Side-chain substitutions in a minibinder for a bacterial oxidoreductase

The target is a bacterial PPOX class F420-dependent oxidoreductase of the TIGR03667 family.

Target sequence: MQLTETAEQRLQQELIVWLTTVTPTGRPQTSPVWFLWKGGEFLIYSLAETARVRNLRANPHVALNFDGDGVGGAVVTFEGVARIDDAAPPASAMPEYVEKYRDGMARNEWTPEVFSSRYSVPIRITPRRVRSW

Starting binder sequence: GELTMSEVIDLFFSQVTKEMAEEVIAFLRKNFKKKNAKRLVKFFEEVAASDLGNEDVREGHAEALFAYMIFLSKEEAKKLKKHLLELARR

The two are predicted to dock like this:
């Protein structure tokens, strides 16, 4: 998969991506998440007891998008395949993730270690298609 | 001792009503910088319009607010925490 310059810039700059997962009965559910883009994939840490994690265990297909400009422009969307990677290090052991989100953790009055104890489910998403304009 | 911001978010959304969300909107308009007020007001407008009897909906709102805290200053986060806790304890 080849990324445009616009898509690559957004992947490096954005703090929030919208992740859409699908329930076992086929209903899409979209929520904002923190993410790290590295090695050609998304890394997301999630709470364990969420609809998101339940959906992904049943159906790995996802969509992701960034905020648009409100008038149909600044579009970056992805289709991808998610996997739960129980072997991944916790967020607190991922320096680039901590660097990106230390302020957000602090605003929630958490250290990286506390964040990692709660947001304990590592999800990797391999994008399969990108659209941007 | 004192609840963390994350614990206050969870407590607030465990019992949030439309009226409580509307009070947060008024608080944000009065006490936050225009850019941050606009973002969070739109979010809490959705909270007020949503199916708050549904636990998954409330959980989703709590997770979203947790994620959005990165955009707030320390002062704004502290003000929001205090206001949410006050509403949750009524």
């Amino acid at each position: 998969m080849q990324l445009t310059e616009t898509a690559e810039q957004r992947l490096q700059q954005e703090l929030i991506v919208w992740l859409t997962t699908v329930t076992p009965t086929g209903r899409p559910q979209t929520s904002p998440v923190w993410f790290l883009w590295k090695g050609g994939e998304f890394l997301i840490y999630s709470l364990a007891e969420t609809a998101r994690v339940r959906n992904l265990r049943a159906n790995p297909h996802v969509a992701l998008n960034f905020d648009g400009d409100g008038v149909g422009g600044a579009v970056v969307t992805f289709e991808g395949v998610a996997r739960i990677d129980d072997a991944a290090p916790p967020a607190s052991a991922m320096p680039e993730y901590v660097e990106k989100y230390r302020d957000g953790m602090a605003r929630n009055e958490w250290t990286p270690e506390v964040f990692s104890s709660r947001y304990s489910v590592p999800i990797r998403i391999t994008p399969r298609r990108v659209r941007s304009w | 001792g004192e609840l963390t911001m994350s614990e206050v978010i969870d407590l607030f959304f465990s019992q949030v009503t439309k009226e409580m969300a509307e009070e947060v909107i008024a608080f944000l308009r009065k006490n936050f910088k225009k850019k941050n007020a606009k973002r969070l007001v739109k979010f809490f407008e959705e909270v007020a319009a949503s199916d708050l009897g549904n636990e998954d909906v409330r959980e989703g709102h709590a997770e979203a607010l947790f994620a959005y805290m990165i955009f707030l200053s320390k002062e704004e986060a502290k003000k929001l925490k205090k206001h949410l806790l006050e509403l949750a304890r009524r």

All structures and outcomes here come from computation, and none is measured in an experiment.

The first trial changes the binder's T to N at position 4 and M to G at position 5. T4 rests on the target's E109, and M5, in the first helix, on N108 and E109. The pair comes out behind in the prediction and is dropped. Both new residues hydrogen-bond to the target, but glycine loses the side-chain packing and may loosen the helix.

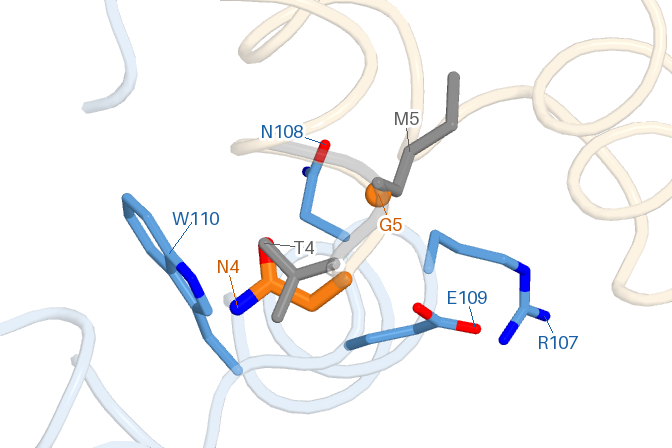
T to N at position 4 and M to G at position 5, with old side chains gray, new ones orange and target residues R107 to W110 blue. Here and below, any dashes link polar atoms that lie close in one sampled model; the text counts only contacts that most of the models share.

Next come F to M at position 66 and M to E at position 69, in the binder's fourth helix. F66 lies against the target's W34, N108, W110, F115 and Y119, and M69 against R107 and N108. The variant is expected to be a far weaker binder. It has no reliable placement on the target, so contacts cannot explain why.

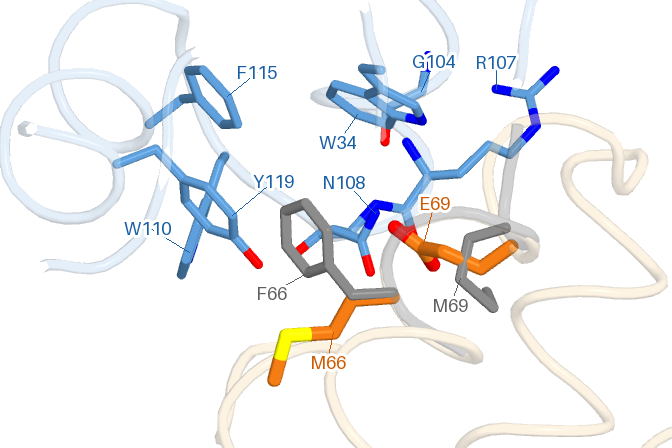
F to M at position 66 and M to E at position 69, overlaid on the earlier pose near target W34, R107, N108 and W110.

The third trial puts S to Y at position 73, a loop residue that only grazes the target's R107. This is computed to be strongly unfavorable. No dependable pose emerges, though a large ring may simply not fit this turn.

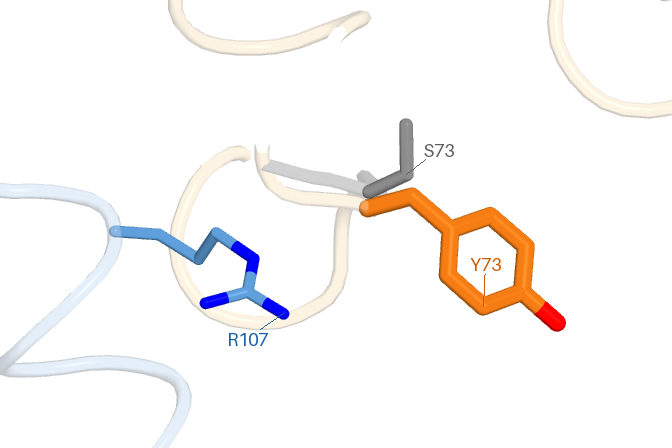
S to Y at position 73, overlaid on the earlier pose beside target R107.

Still working from the start, the fourth trial makes M to A at position 5 and K to P at position 74. M5 touches the target's N108 and E109, and K74 touches R107. The variant comes out ahead in the prediction and becomes the best design so far. Both positions keep these contacts, and the binder's S6 and A77 gain contacts with the target's R118 and R107, although F66 loses some aromatic neighbors. Alanine favors helices and proline suits a helix's beginning, so either may steady the binder.

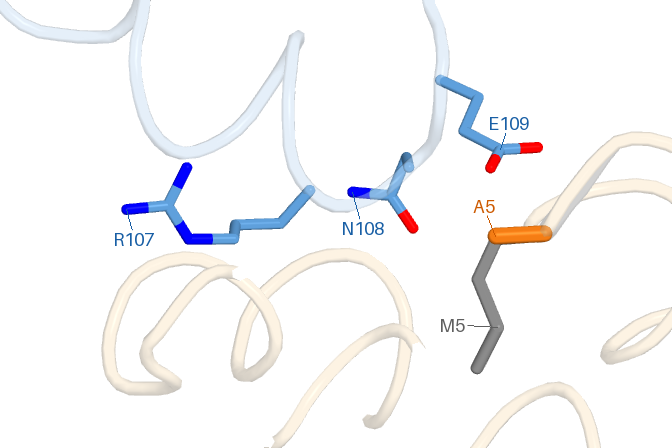
M to A at position 5, with target R107, N108 and E109.

The fifth trial combines E to Y at position 63 with I to Q at position 70. E63 touches the target's L47 and forms a salt bridge with R52, while I70 sits against L15, Y101 and G104. The prediction puts this pair far behind. Without a trustworthy pose, lost charge pairing and lost hydrophobic packing are only plausible causes.

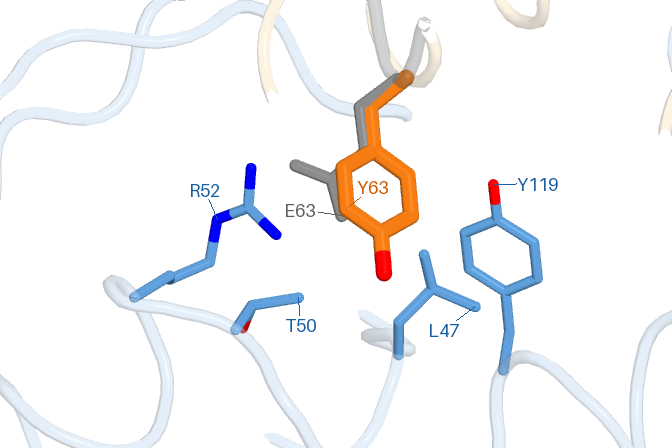
E to Y at position 63, overlaid on the earlier pose near target L47, R52 and Y119.

S to Q at position 6 replaces a serine that hydrogen-bonds to the target's N108, W110 and R118. The substitution is computed to be unfavorable. Glutamine still bonds to W110 and R118, but the backbone bond to N108 disappears, as does the contact between binder T4 and target E109. The longer side chain may push this segment out of place.

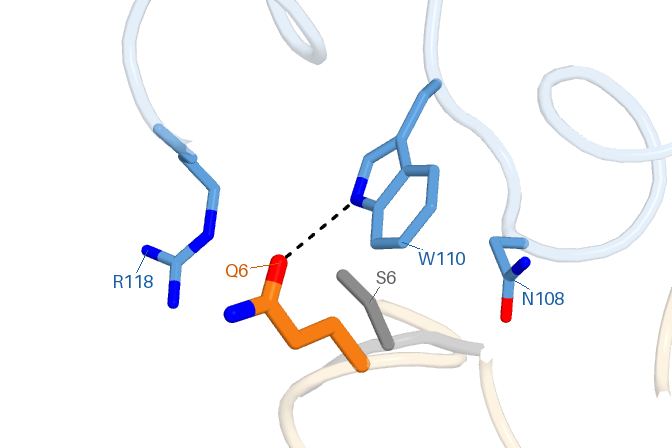
S to Q at position 6, with target N108, W110 and R118.

The seventh trial makes I to L at position 70 and K to R at position 81. I70 meets the target's L15, Y101 and G104, and K81 pairs with E109. A weaker binder is expected. R81 keeps the salt bridge and reaches the backbone of target R107, while L70 trades target G104 for W34. The binder's T4 and A5 also lose contacts, suggesting a shift in how it sits.

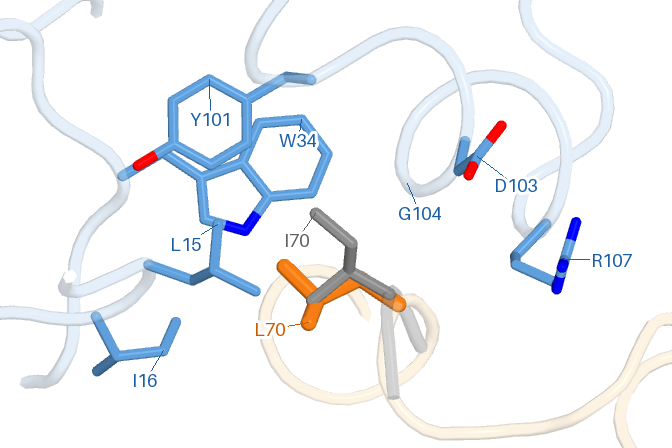
I to L at position 70, with target L15, W34, Y101 and G104.

A to T at position 67 and L to E at position 72 alter residues whose backbones hydrogen-bond to the target's W34 and R107, respectively. Together they come out far behind in the prediction. The pose is uncertain, so the cause is too, although threonine's branched side chain generally suits a helix less well than alanine's methyl group.

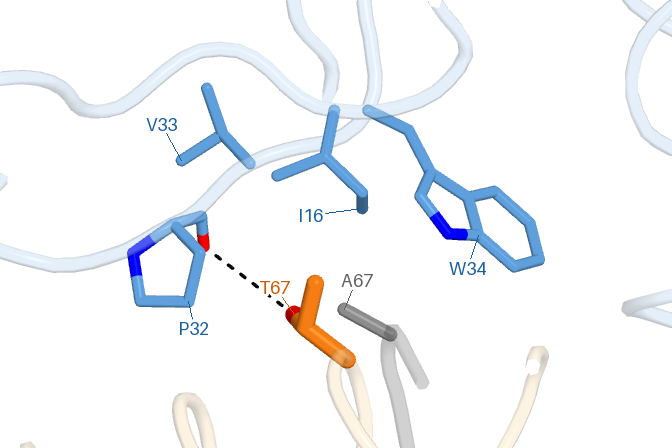
A to T at position 67, with target I16, P32, V33 and W34.

The ninth trial is E to D at position 63, where glutamate contacts the target's L47 and R52. This is computed to be strongly favorable and gives a new best design so far. Aspartate keeps both the packing and the salt bridge, and adds a hydrogen bond to the target's Y119. Being one carbon shorter, it probably holds the charge where it can reach both polar partners.

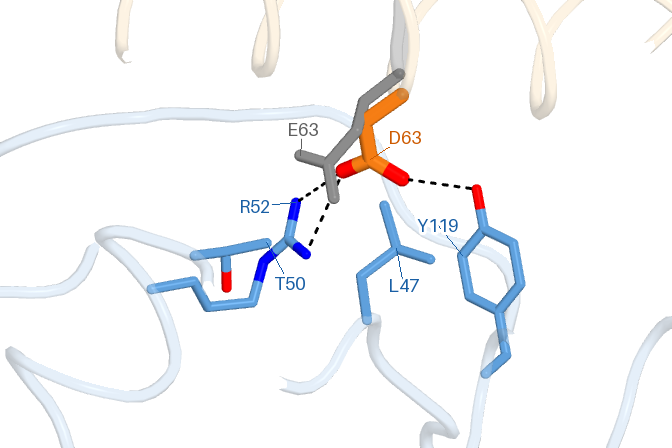
E to D at position 63, with target L47, R52 and Y119.

Then come E to R at position 46 and F to H at position 66. E46 has no lasting contact with the target, and F66 now lies against its N108, W110 and R118. The result is expected to be a stronger binder, and both substitutions carry forward. R46 just brushes the target's W18, while H66 retains N108 and W110. A more polar residue may suit position 66, or the charge reversal at 46 may help, but the trial cannot separate them.

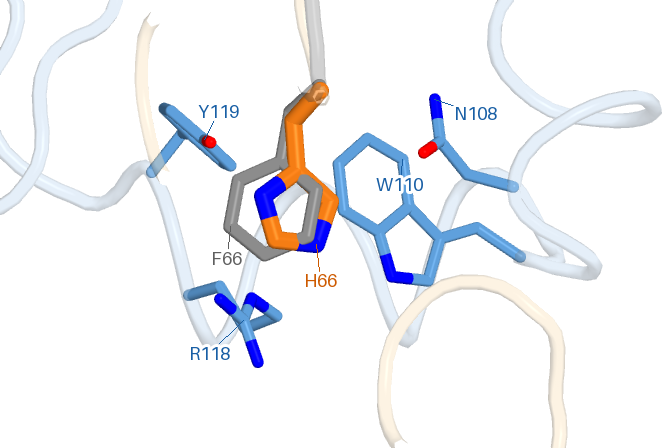
F to H at position 66, with target N108, W110, R118 and Y119.

The eleventh trial makes R to Q at position 46 and Y to H at position 68. R46 skims the target's W18, and Y68 rests on W18 and P32. The prediction is about level, so neither is kept. Q46 makes no stable contact, while H68 covers the same patch as tyrosine plus the target's I16. A smaller ring appears adequate here.

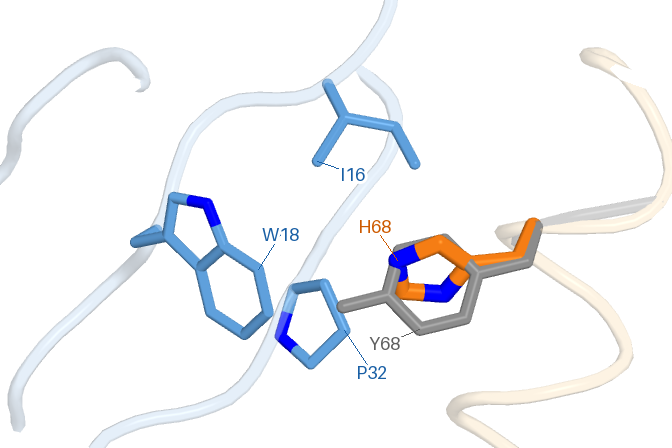
Y to H at position 68, with target I16, W18 and P32.

D to I at position 63 arrives with F to V at position 71. D63 engages the target's L47, R52 and Y119, and F71 leans on I16. The computed effect is strongly unfavorable. I63 keeps only L47, V71 scarcely reaches I16, and the salt bridge from binder D56 to target R54 is lost. Both missing charge pairs and thinner packing could contribute.

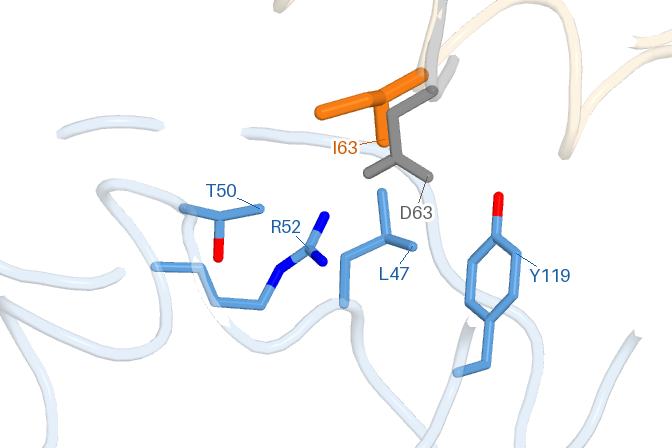
D to I at position 63, with target L47, R52 and Y119.

The thirteenth trial is H to K at position 66, where histidine touches the target's N108 and W110 and bonds to N108 through its backbone. Predicted binding is essentially unchanged, and histidine stays. Lysine preserves those contacts, suggesting that the ring is dispensable, although binder D10 loses its salt bridge to target R118.

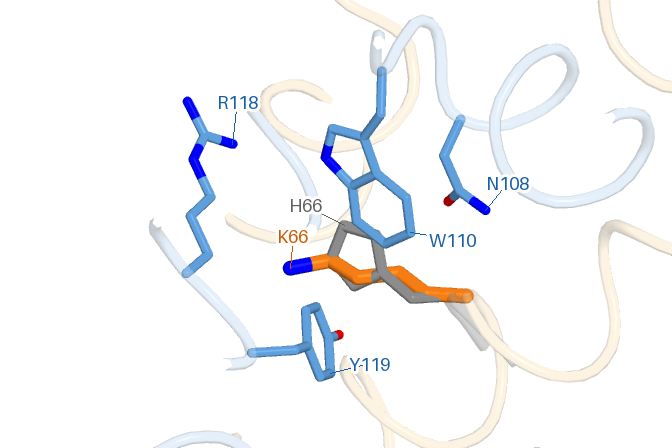
H to K at position 66, with target N108, W110 and R118.

D to V at position 63 replaces, on its own, the aspartate that meets the target's L47, R52 and Y119. It comes out behind in the prediction. Valine hardly contacts L47 and cannot bond to R52 or Y119, and the binder's D56 and Y68 lose contacts too. This supports the idea that the site prefers a carboxylate.

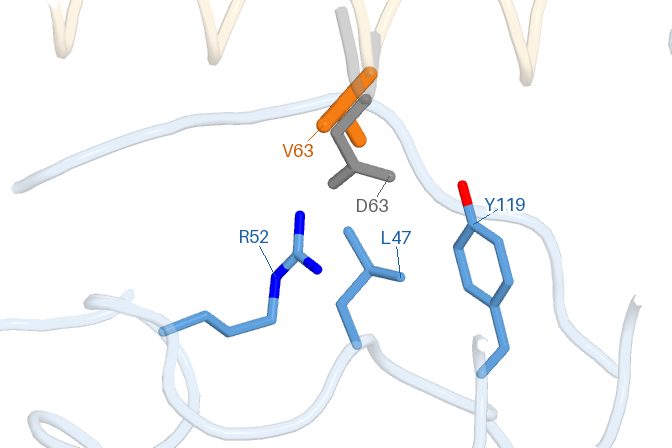
D to V at position 63, with target L47, R52 and Y119.

With P to Q at position 74, the residue replaced lies against the target's R107. The computed effect is roughly neutral, so proline remains. Glutamine only grazes R107, which suggests that this packing matters little.

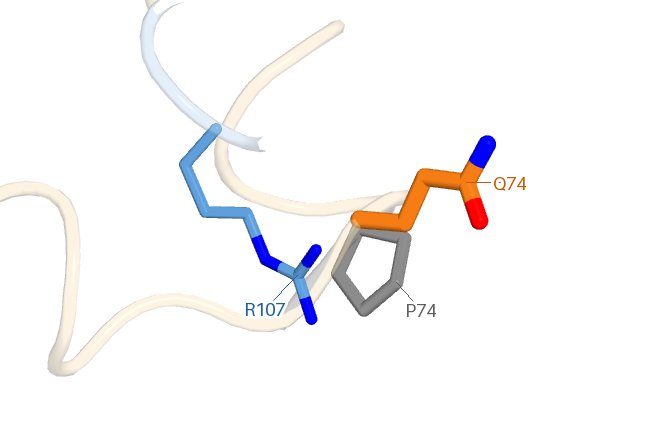
P to Q at position 74, with target R107.

The sixteenth trial pairs A to L at position 67 with F to N at position 71. The backbone of A67 bonds to the target's W34, and F71 touches I16. This variant is expected to bind more weakly. L67 adds packing against the target's I16, P32 and W34, but N71 loses I16, and the salt bridges to target R52 and R54 disappear. Leucine may wedge the helix outward, though losing phenylalanine could also be responsible.

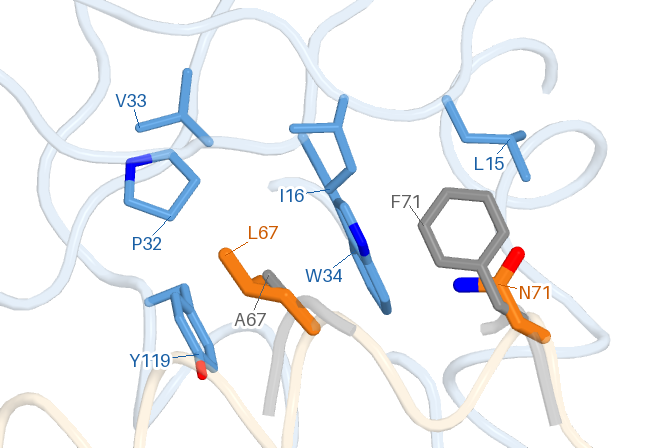
A to L at position 67 and F to N at position 71, with target L15, I16, P32 and W34.

Another trial makes D to E at position 56 and H to Q at position 66. D56 pairs with the target's R54, and H66 contacts N108 and W110. The variant about ties the best design so far in the prediction and is not adopted. E56 keeps the salt bridge, and Q66 adds hydrogen bonds to the target's R118 and Y119, while binder Y68 loses target P32. The extra bonds bring no evident net gain.

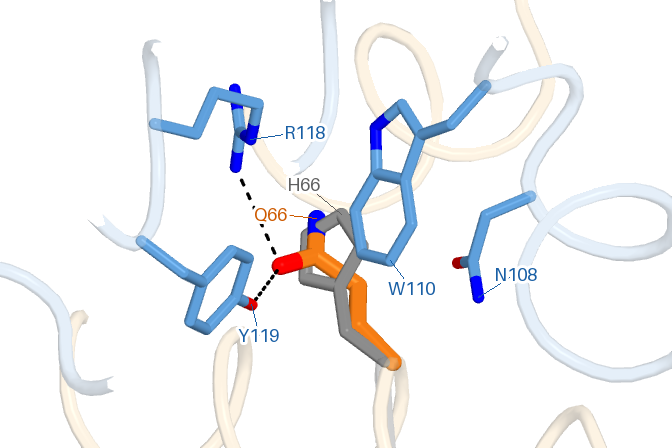
H to Q at position 66, with target N108, W110, R118 and Y119.

The eighteenth trial makes M to Q at position 69 and K to N at position 81. M69 lies along the target's R107 and N108, and K81 forms a salt bridge with E109. The pair falls far behind in the prediction. Q69 keeps the same neighbors, but N81 loses E109, and binder A77 leaves target R107. The cause could be the broken salt bridge, a more polar surface at 69, or both.

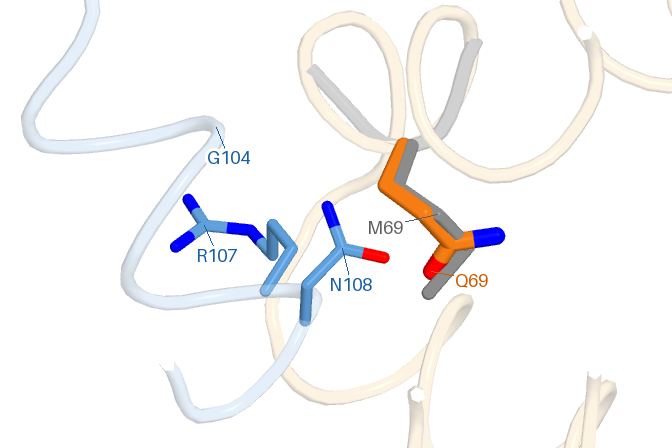
M to Q at position 69, with target G104, R107 and N108.

The best design overall comes from the tenth trial and is expected to be a much stronger binder than the start. It carries M to A at position 5, E to R at position 46, E to D at position 63, F to H at position 66 and K to P at position 74.

Final binder sequence: GELTASEVIDLFFSQVTKEMAEEVIAFLRKNFKKKNAKRLVKFFERVAASDLGNEDVREGHADALHAYMIFLSPEEAKKLKKHLLELARR

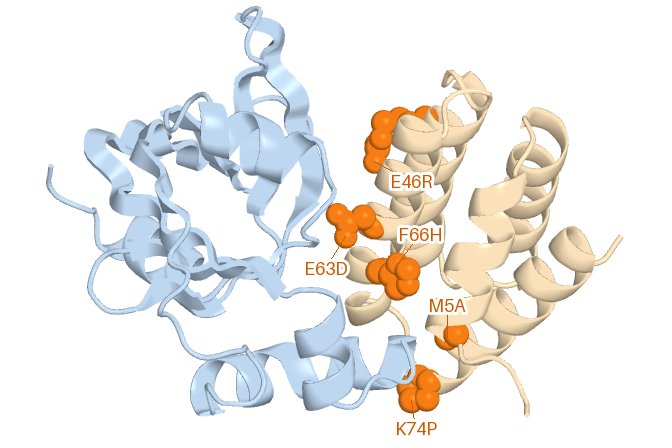
The final complex, with the target pale blue, the binder pale orange and side chains that differ from the start as orange spheres.

The predictions favor an interface carried by the binder's fourth helix. The clearest preference is a short acid at position 63, facing the target's R52 and Y119, whereas either acid at 56 appears to serve for target R54. They also favor keeping a small A67, a ring at 68 and hydrophobic M69, I70 and F71, although that evidence comes from paired substitutions. Position 66 accepts histidine, lysine or glutamine, each keeping its backbone bond to target N108.

Beyond that helix, the predictions favor compact A5 and S6 against the target's N108 to W110 loop, and probably a positive charge at 81 for target E109. They argue against hydrophobic replacements at 63, glutamine at 6 and tyrosine at 73, and, less certainly, against glycine at 5, extra bulk at 67 and polar side chains at 69 to 71.